# Side-chain replacements in a minibinder against a plant MOSC domain

The target is the MOSC domain of molybdenum cofactor sulfurase from Arabidopsis thaliana.

Target sequence: CKLLRYSSSTSKDCLNRNKSPGLCRDLESNINFANEAQFLLISEESVADLNRRLEAKDEDYKRAHEKLNPHRFRPNLVISGGEPYGEDKWKTVKIGDNHFTSLGGCNRCQMINISNEAGLVKKSNEPLTTLASYRRVKGKILFGTLLRYEIDEKRQCWIGVGEEVNPD

Starting binder sequence: SPLRVHEIAPGDPGLGRALQRAHRRRGLPARASPFRDERRDRLVLEVRIGEALFRASRPLPRRLRHDRDARYRVLRVIARRIARAAERFLRALS

Computed backbone of the complex, before any changes:
Amino acid sequence: CKLLRYSSSTSKDCLNRNKSPGLCRDLESNINFANEAQFLLISEESVADLNRRLEAKDEDYKRAHEKLNPHRFRPNLVISGGEPYGEDKWKTVKIGDNHFTSLGGCNRCQMINISNEAGLVKKSNEPLTTLASYRRVKGKILFGTLLRYEIDEKRQCWIGVGEEVNPD
Amino acid sequence: SPLRVHEIAPGDPGLGRALQRAHRRRGLPARASPFRDERRDRLVLEVRIGEALFRASRPLPRRLRHDRDARYRVLRVIARRIARAAERFLRALS
């Protein structure tokens, strides 16, 4: 791993791609993000709905466990402002100037049952057991949406916090 | 209410929180771009906070380029290194 550090004093030097032979050449010649890195998208509202289901099912669960954080699902993107599971229906989505195609739901396994609460690694049958009761489709348990970036004019995919998410 | 990117979490919750804080508390643009360097078989993460650019990379063998768990583990390593640098940068701003 290489560690990069910048001060705020340099003007646009970090953006001078044509003058940085190694960096500019790599970006110009071989940016192929859409087929190499699927983005896993998680909705805050979908996680909130799952938390409500877990807490309604088992009062002891509520007392023994913290609410699920979207990071339990290892996302690349967390969005908010929609309805629970609204992302299930997307075919395409635009985030800023970036276009994506939905590849469907992300299949989940027992890995999401592992938590680290108060420095202790814990394993249980949840949230997977609860998800299985209402998210099972053809032998898979789906939570989260996989996106494929659609390359447009070979530009690099930059995604920013606060950018609008526009499905279809 | 419109849908918005709430957090960008390319492998590390700490980096996600740093980008969110930069945007919401400091008003700085906070963007991320993970990509693969095909020539060197490396996964690269670039992060921009304001005008500052942070970049780290780590090998990802071609046979694993479509393996989401392998990609996430590699992203986690490089994201944690960037998160440390980004936090130092944000603390140095006045």

All structures and binding outcomes described here are computational predictions, not measurements.

## 1. R48E

With R48E, predicted binding is essentially unchanged. Both side chains at this binder strand position lie against target W158, and glutamate adds a salt bridge to target K19. The pose shifts, however, and binder E7 loses its hydrogen bond to target H71, so gains and losses may cancel. The replacement is not kept.

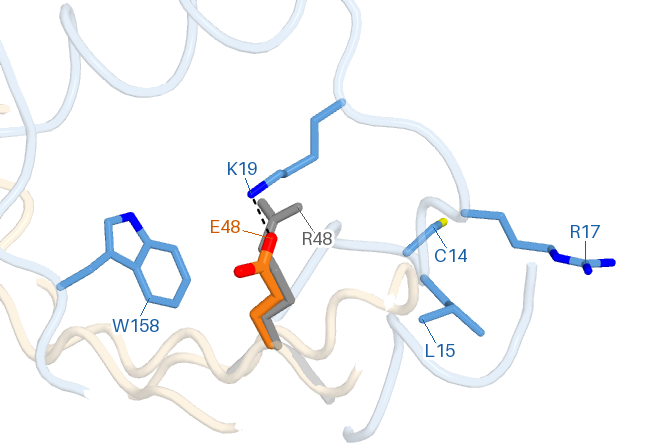
R48E near target K19 and W158, with the old side chain gray, the new one orange and target residues blue. Throughout, dashed lines are the polar contacts of just the one model drawn; the description keeps to bonds found in a majority of the models.

## 2. P2A+E38D+R39E

The P2A+E38D+R39E variant is expected to be a weaker binder than the start. Binder A2 meets target E164, and D38 avoids the like-charge approach of E38 to target E36, while loop residue E39 has no lasting partner. These changes look harmless, but the binder moves, separating its R4 from target E164 and its R31 from target I159. No single replacement can be blamed, and the starting design stands.

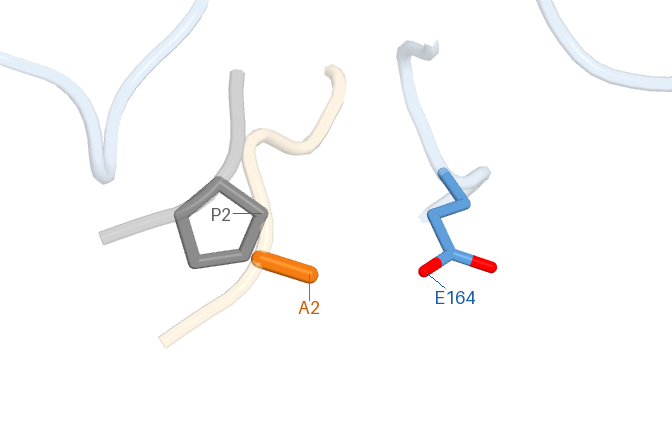
P2A beside target E164, with the old binder superimposed on the new pose.

## 3. E51D

E51D leaves predicted binding about where it was. Neither acid at this binder loop position engages the target steadily, which probably explains why shortening it matters little, despite a shift in pose. It is not carried forward.

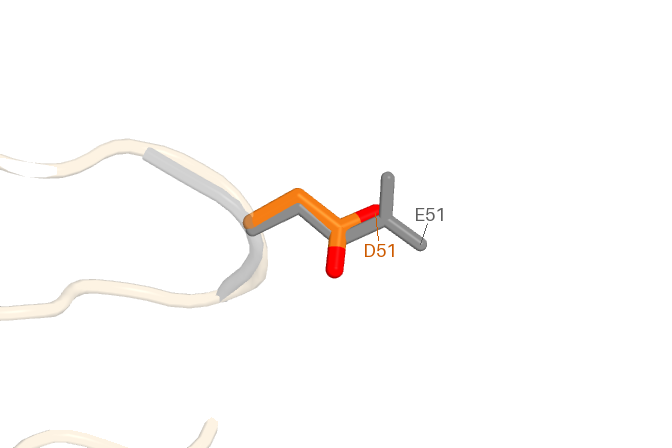
E51D with the old binder overlaid on the new pose and no target residue near enough to draw.

## 4. H66S+R68L+R81F

Predicted binding is reduced by H66S+R68L+R81F. On the binder's second helix, F81 gains contact with target C1 and L3. In the preceding loop, S66 gives up histidine's contact with target E36, while helical L68 loses arginine's marginal contacts. The new aromatic packing apparently fails to compensate for the other changes, and the set is dropped.

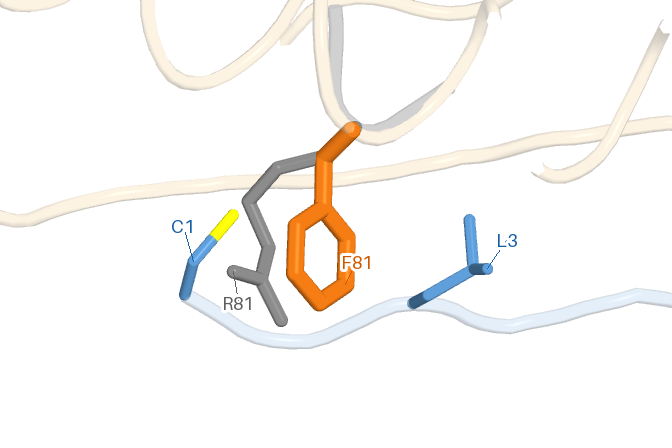
R81F with target C1 and L3.

## 5. H23Y

H23Y alone sharply reduces predicted binding and is discarded. Histidine, on the binder's first helix, rests against target V161. The tyrosine variant cannot be placed reliably, so its contacts are unknown; one plausible reading is that the larger ring does not fit there.

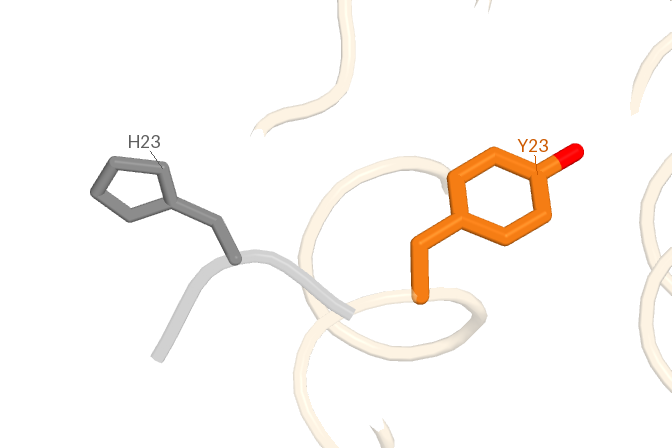
H23Y with the old binder overlaid on the new pose and no target residue within drawing range.

## 6. R65N

R65N improves predicted binding. This binder loop position trades a salt bridge with target E36 for only glancing contact with target A34 and E36, while the shifted pose brings binder V5 against target E163. The contacts do not clearly explain the gain, but they show that a modelled salt bridge can be dispensable. This variant becomes the best design so far.

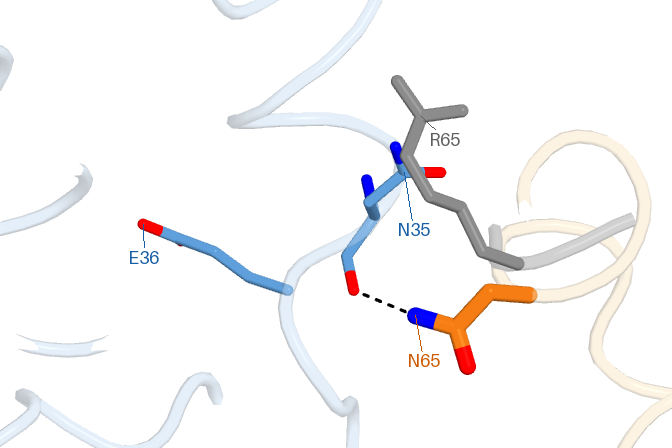
R65N near target N35 and E36, with the old binder superimposed on the new pose.

## 7. H23T+R31T+R62T

Adding H23T+R31T+R62T gives what is expected to be a weaker binder. Binder T23 still touches target V161, and strand residue T31 still lies along target W158, I159 and G160, while loop position 62 loses only a faint contact. Elsewhere, binder V5 stops packing against target V161 and E163. The shorter threonines may support the pose less well, though their effects cannot be separated. None is retained.

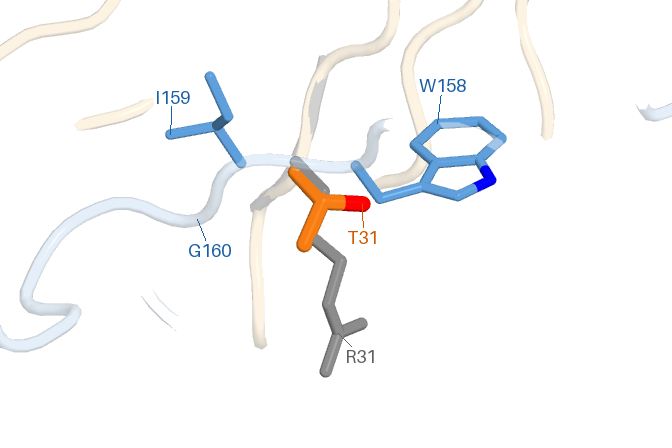
R31T against target W158, I159 and G160, with the old binder overlaid on the new pose.

## 8. V5I+E46D

With V5I+E46D, predicted binding is slightly improved. On the binder's first strand, I5 preserves the backbone hydrogen bonds to target G162 and E163 and now reaches target L77, I95, I159 and V165. Binder D46, on the fourth strand, keeps glutamate's hydrogen bond to target Q156 and its contact with W158. Better filling of a hydrophobic pocket is a likely explanation, although this step does not isolate it. Both replacements enter the best design so far.

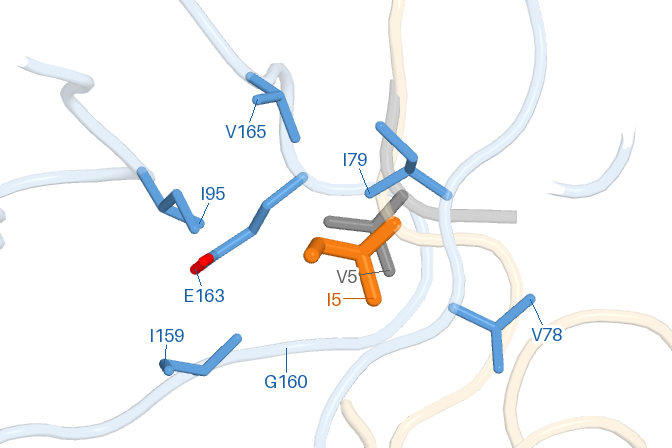
V5I among target residues including I79, I95, I159 and V165.

## 9. L3M+P13E+D69R

L3M+P13E+D69R greatly reduces predicted binding and leaves no trustworthy pose. Beforehand, binder L3 nestles among target I79, W90, V165 and P167, binder P13 meets target H71, and binder D69 pairs with target R74. An altered hydrophobic fit, the loss of a rigid proline or repulsion between arginines could each contribute. All are rejected.

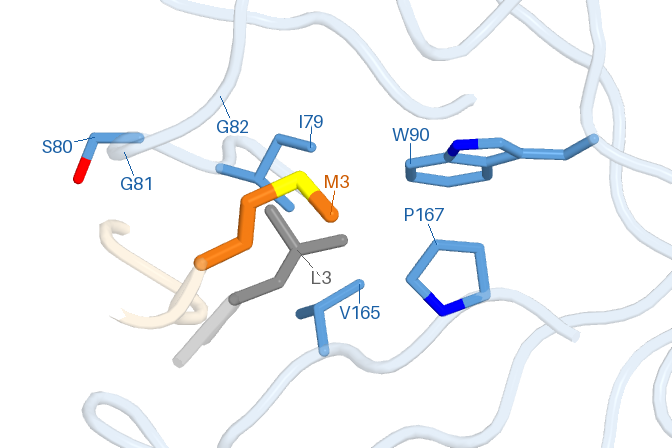
L3M with target residues including I79, W90, V165 and P167.

## 10. P10F+F35P

Predicted binding is effectively unchanged by P10F+F35P, both in binder loops. Where P10 only grazes target N76, F10 contacts target F39 and forms a backbone hydrogen bond with N76, consistent with gaining the amide hydrogen that proline lacks. Binder position 35 meanwhile leaves target F33, N35 and Q156 for target K2. The two effects may offset each other, and the pair is not adopted.

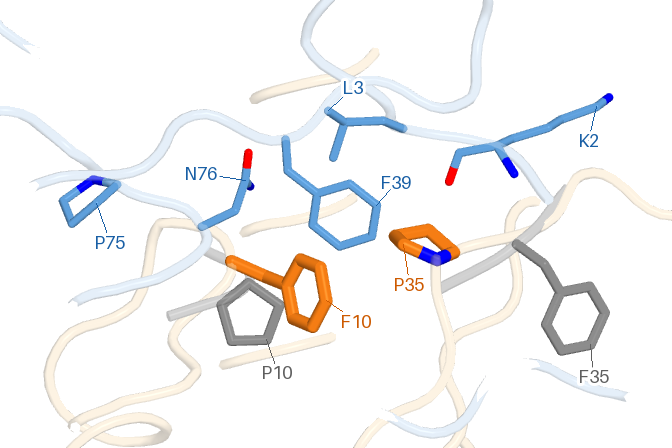
P10F+F35P near target K2, F39 and N76, with the old binder superimposed on the new pose.

## 11. F35L+D69Y+Y72E

A weaker binder is expected from F35L+D69Y+Y72E. Binder L35 holds none of phenylalanine's contacts, and helix positions 69 and 72 both abandon target R74 for a region around target L23. The accompanying movement breaks the hydrogen bond from binder H6 to target E44 and parts binder I5 from target I159. The new helix contacts may thus come at the first strand's expense. The best design so far is unaltered.

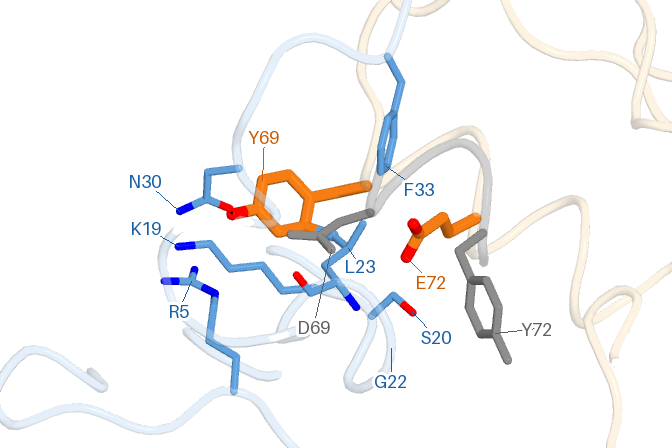
D69Y+Y72E near target R5, K19, L23 and N30, with the old binder overlaid on the new pose.

## 12. P10F+R48E+L75K

The P10F+R48E+L75K variant is expected to be a stronger binder. Binder F10 again engages target F39 and N76, and neighbouring G11 bonds to the backbone of target P75. Binder E48 stays against target W158. On the second helix, K75 replaces a scarcely engaged leucine and joins binder R71 in salt bridging to target E36, while binder D69 releases target R74.

Since R48E alone makes little difference in step 1, the extended backbone pairing or the new charge pairing seems the likelier cause, but neither is isolated. All three replacements are carried forward.

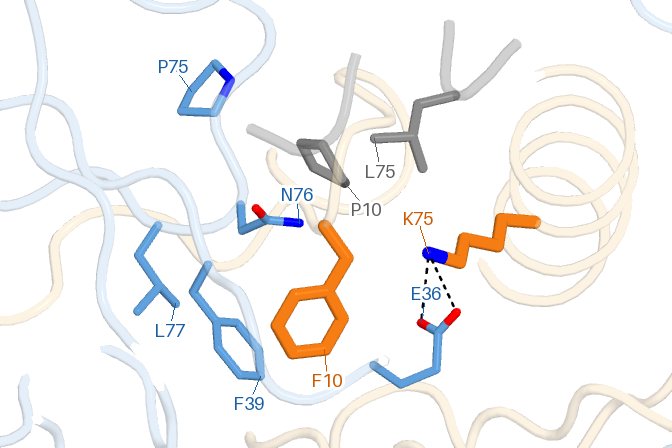
P10F+L75K with target E36, F39, P75, N76 and L77.

## 13. P34F+S57I+R68E

Predicted binding falls steeply with P34F+S57I+R68E. Binder loop residue F34 keeps proline's contact with target F39 but exchanges target C157 for Y149. Binder I57 finds target L4, where serine had no partner, and binder E68 makes no stable contact. In the shifted pose, binder L3 loses target G81 and P167, and binder I5 loses target I159. Added bulk may be displacing these anchors, and the set is discarded.

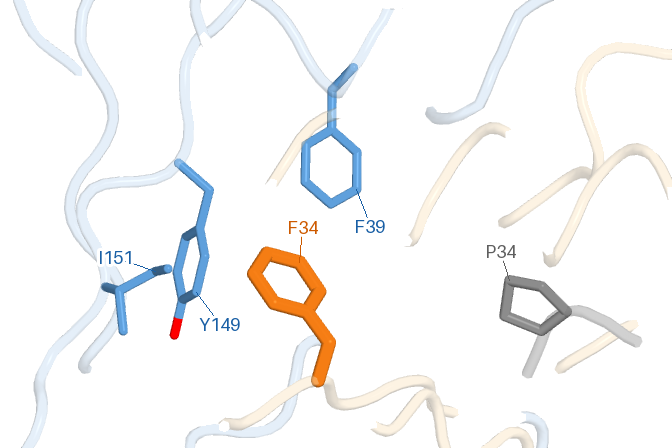
P34F near target F39, Y149 and I151, with the old binder superimposed on the new pose.

## 14. R4Q+A85Y

R4Q+A85Y is expected to give a much weaker binder, with no dependable placement on the target. In the best design so far, binder R4 lies along target G162 to E164 and forms a salt bridge with E164, while A85 on the binder's second helix sits against target Y6. Glutamine removes the charge and tyrosine may crowd a close contact; either could be responsible. Neither is kept.

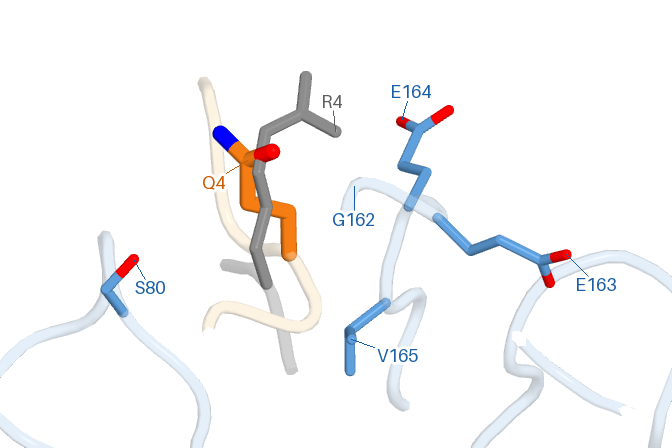
R4Q with target S80 and G162 through V165.

## 15. R58Y+K75H+R76N

R58Y+K75H+R76N makes no appreciable difference to predicted binding. Binder strand residue Y58 reaches target C14 and P21, whereas arginine hardly meets the target. Binder H75 and R71 lack the earlier salt bridges to target E36, but binder N76 removes a positive charge near target R74. Either these changes balance or the bridges contribute little. The variant is not adopted.

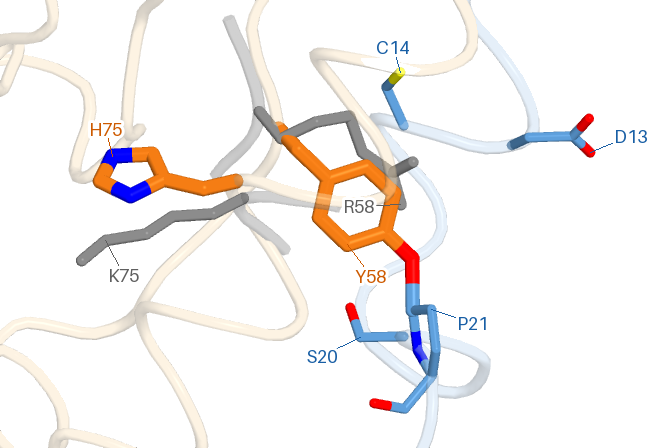
R58Y+K75H with target D13, C14, S20 and P21, the old binder overlaid on the new pose.

## 16. I5V+D46L+E51D

With I5V+D46L+E51D, predicted binding is greatly reduced, and no reliable pose emerges. Valine shortens binder I5 in its hydrophobic pocket but is tolerated in the starting design, and the peripheral E51D is neutral in step 3. Suspicion therefore falls on D46L, whose side chain cannot hydrogen bond to target Q156, although it is not tested alone. The set is rejected.

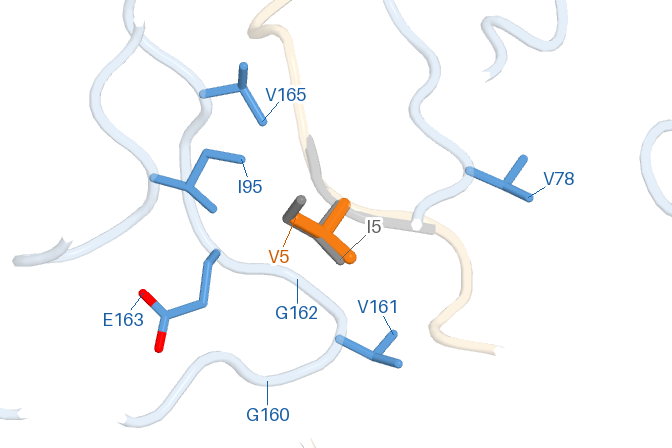
I5V among target residues including I95, G160, V161 and V165.

## The final design and what the predictions favor

The best design overall comes from step 12 and carries V5I+P10F+E46D+R48E+R65N+L75K. Its interface is modelled with confidence, and it is expected to be a much stronger binder than the start.

Final binder sequence: SPLRIHEIAFGDPGLGRALQRAHRRRGLPARASPFRDERRDRLVLDVEIGEALFRASRPLPRRLNHDRDARYRVKRVIARRIARAAERFLRALS

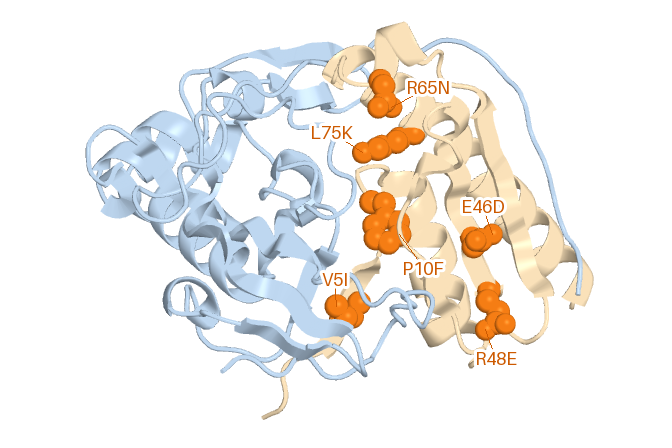
The final complex, with the target pale blue, the binder pale orange and side chains that differ from the start as orange spheres.

The predictions favor an interface built on backbone pairing. Binder residues 3 to 11 bond along target P75 to S80 and G162 to V165, while binder A30 and A32 pair with target V161 and I159. Within this framework, the favored binder side chains are aliphatic at 3, 5 and 8, arginine at 4 beside target E164, and histidine at 6 and 23 against target E44 and V161. They also include proline at 34 against target F39 and a hydrogen-bonding acid at 46 for target Q156. Asparagine is preferred to arginine at binder position 65, whereas F10 and K75 are supported only as part of a combination.

The clearest thing to avoid is tyrosine at binder position 23. Combined replacements also caution against bulky rings at 34 and 85, leucine at 46, loss of the charge at 4, and L3M+P13E+D69R. New peripheral contacts do not improve predicted binding when they come with a looser fit of the binder's first strand.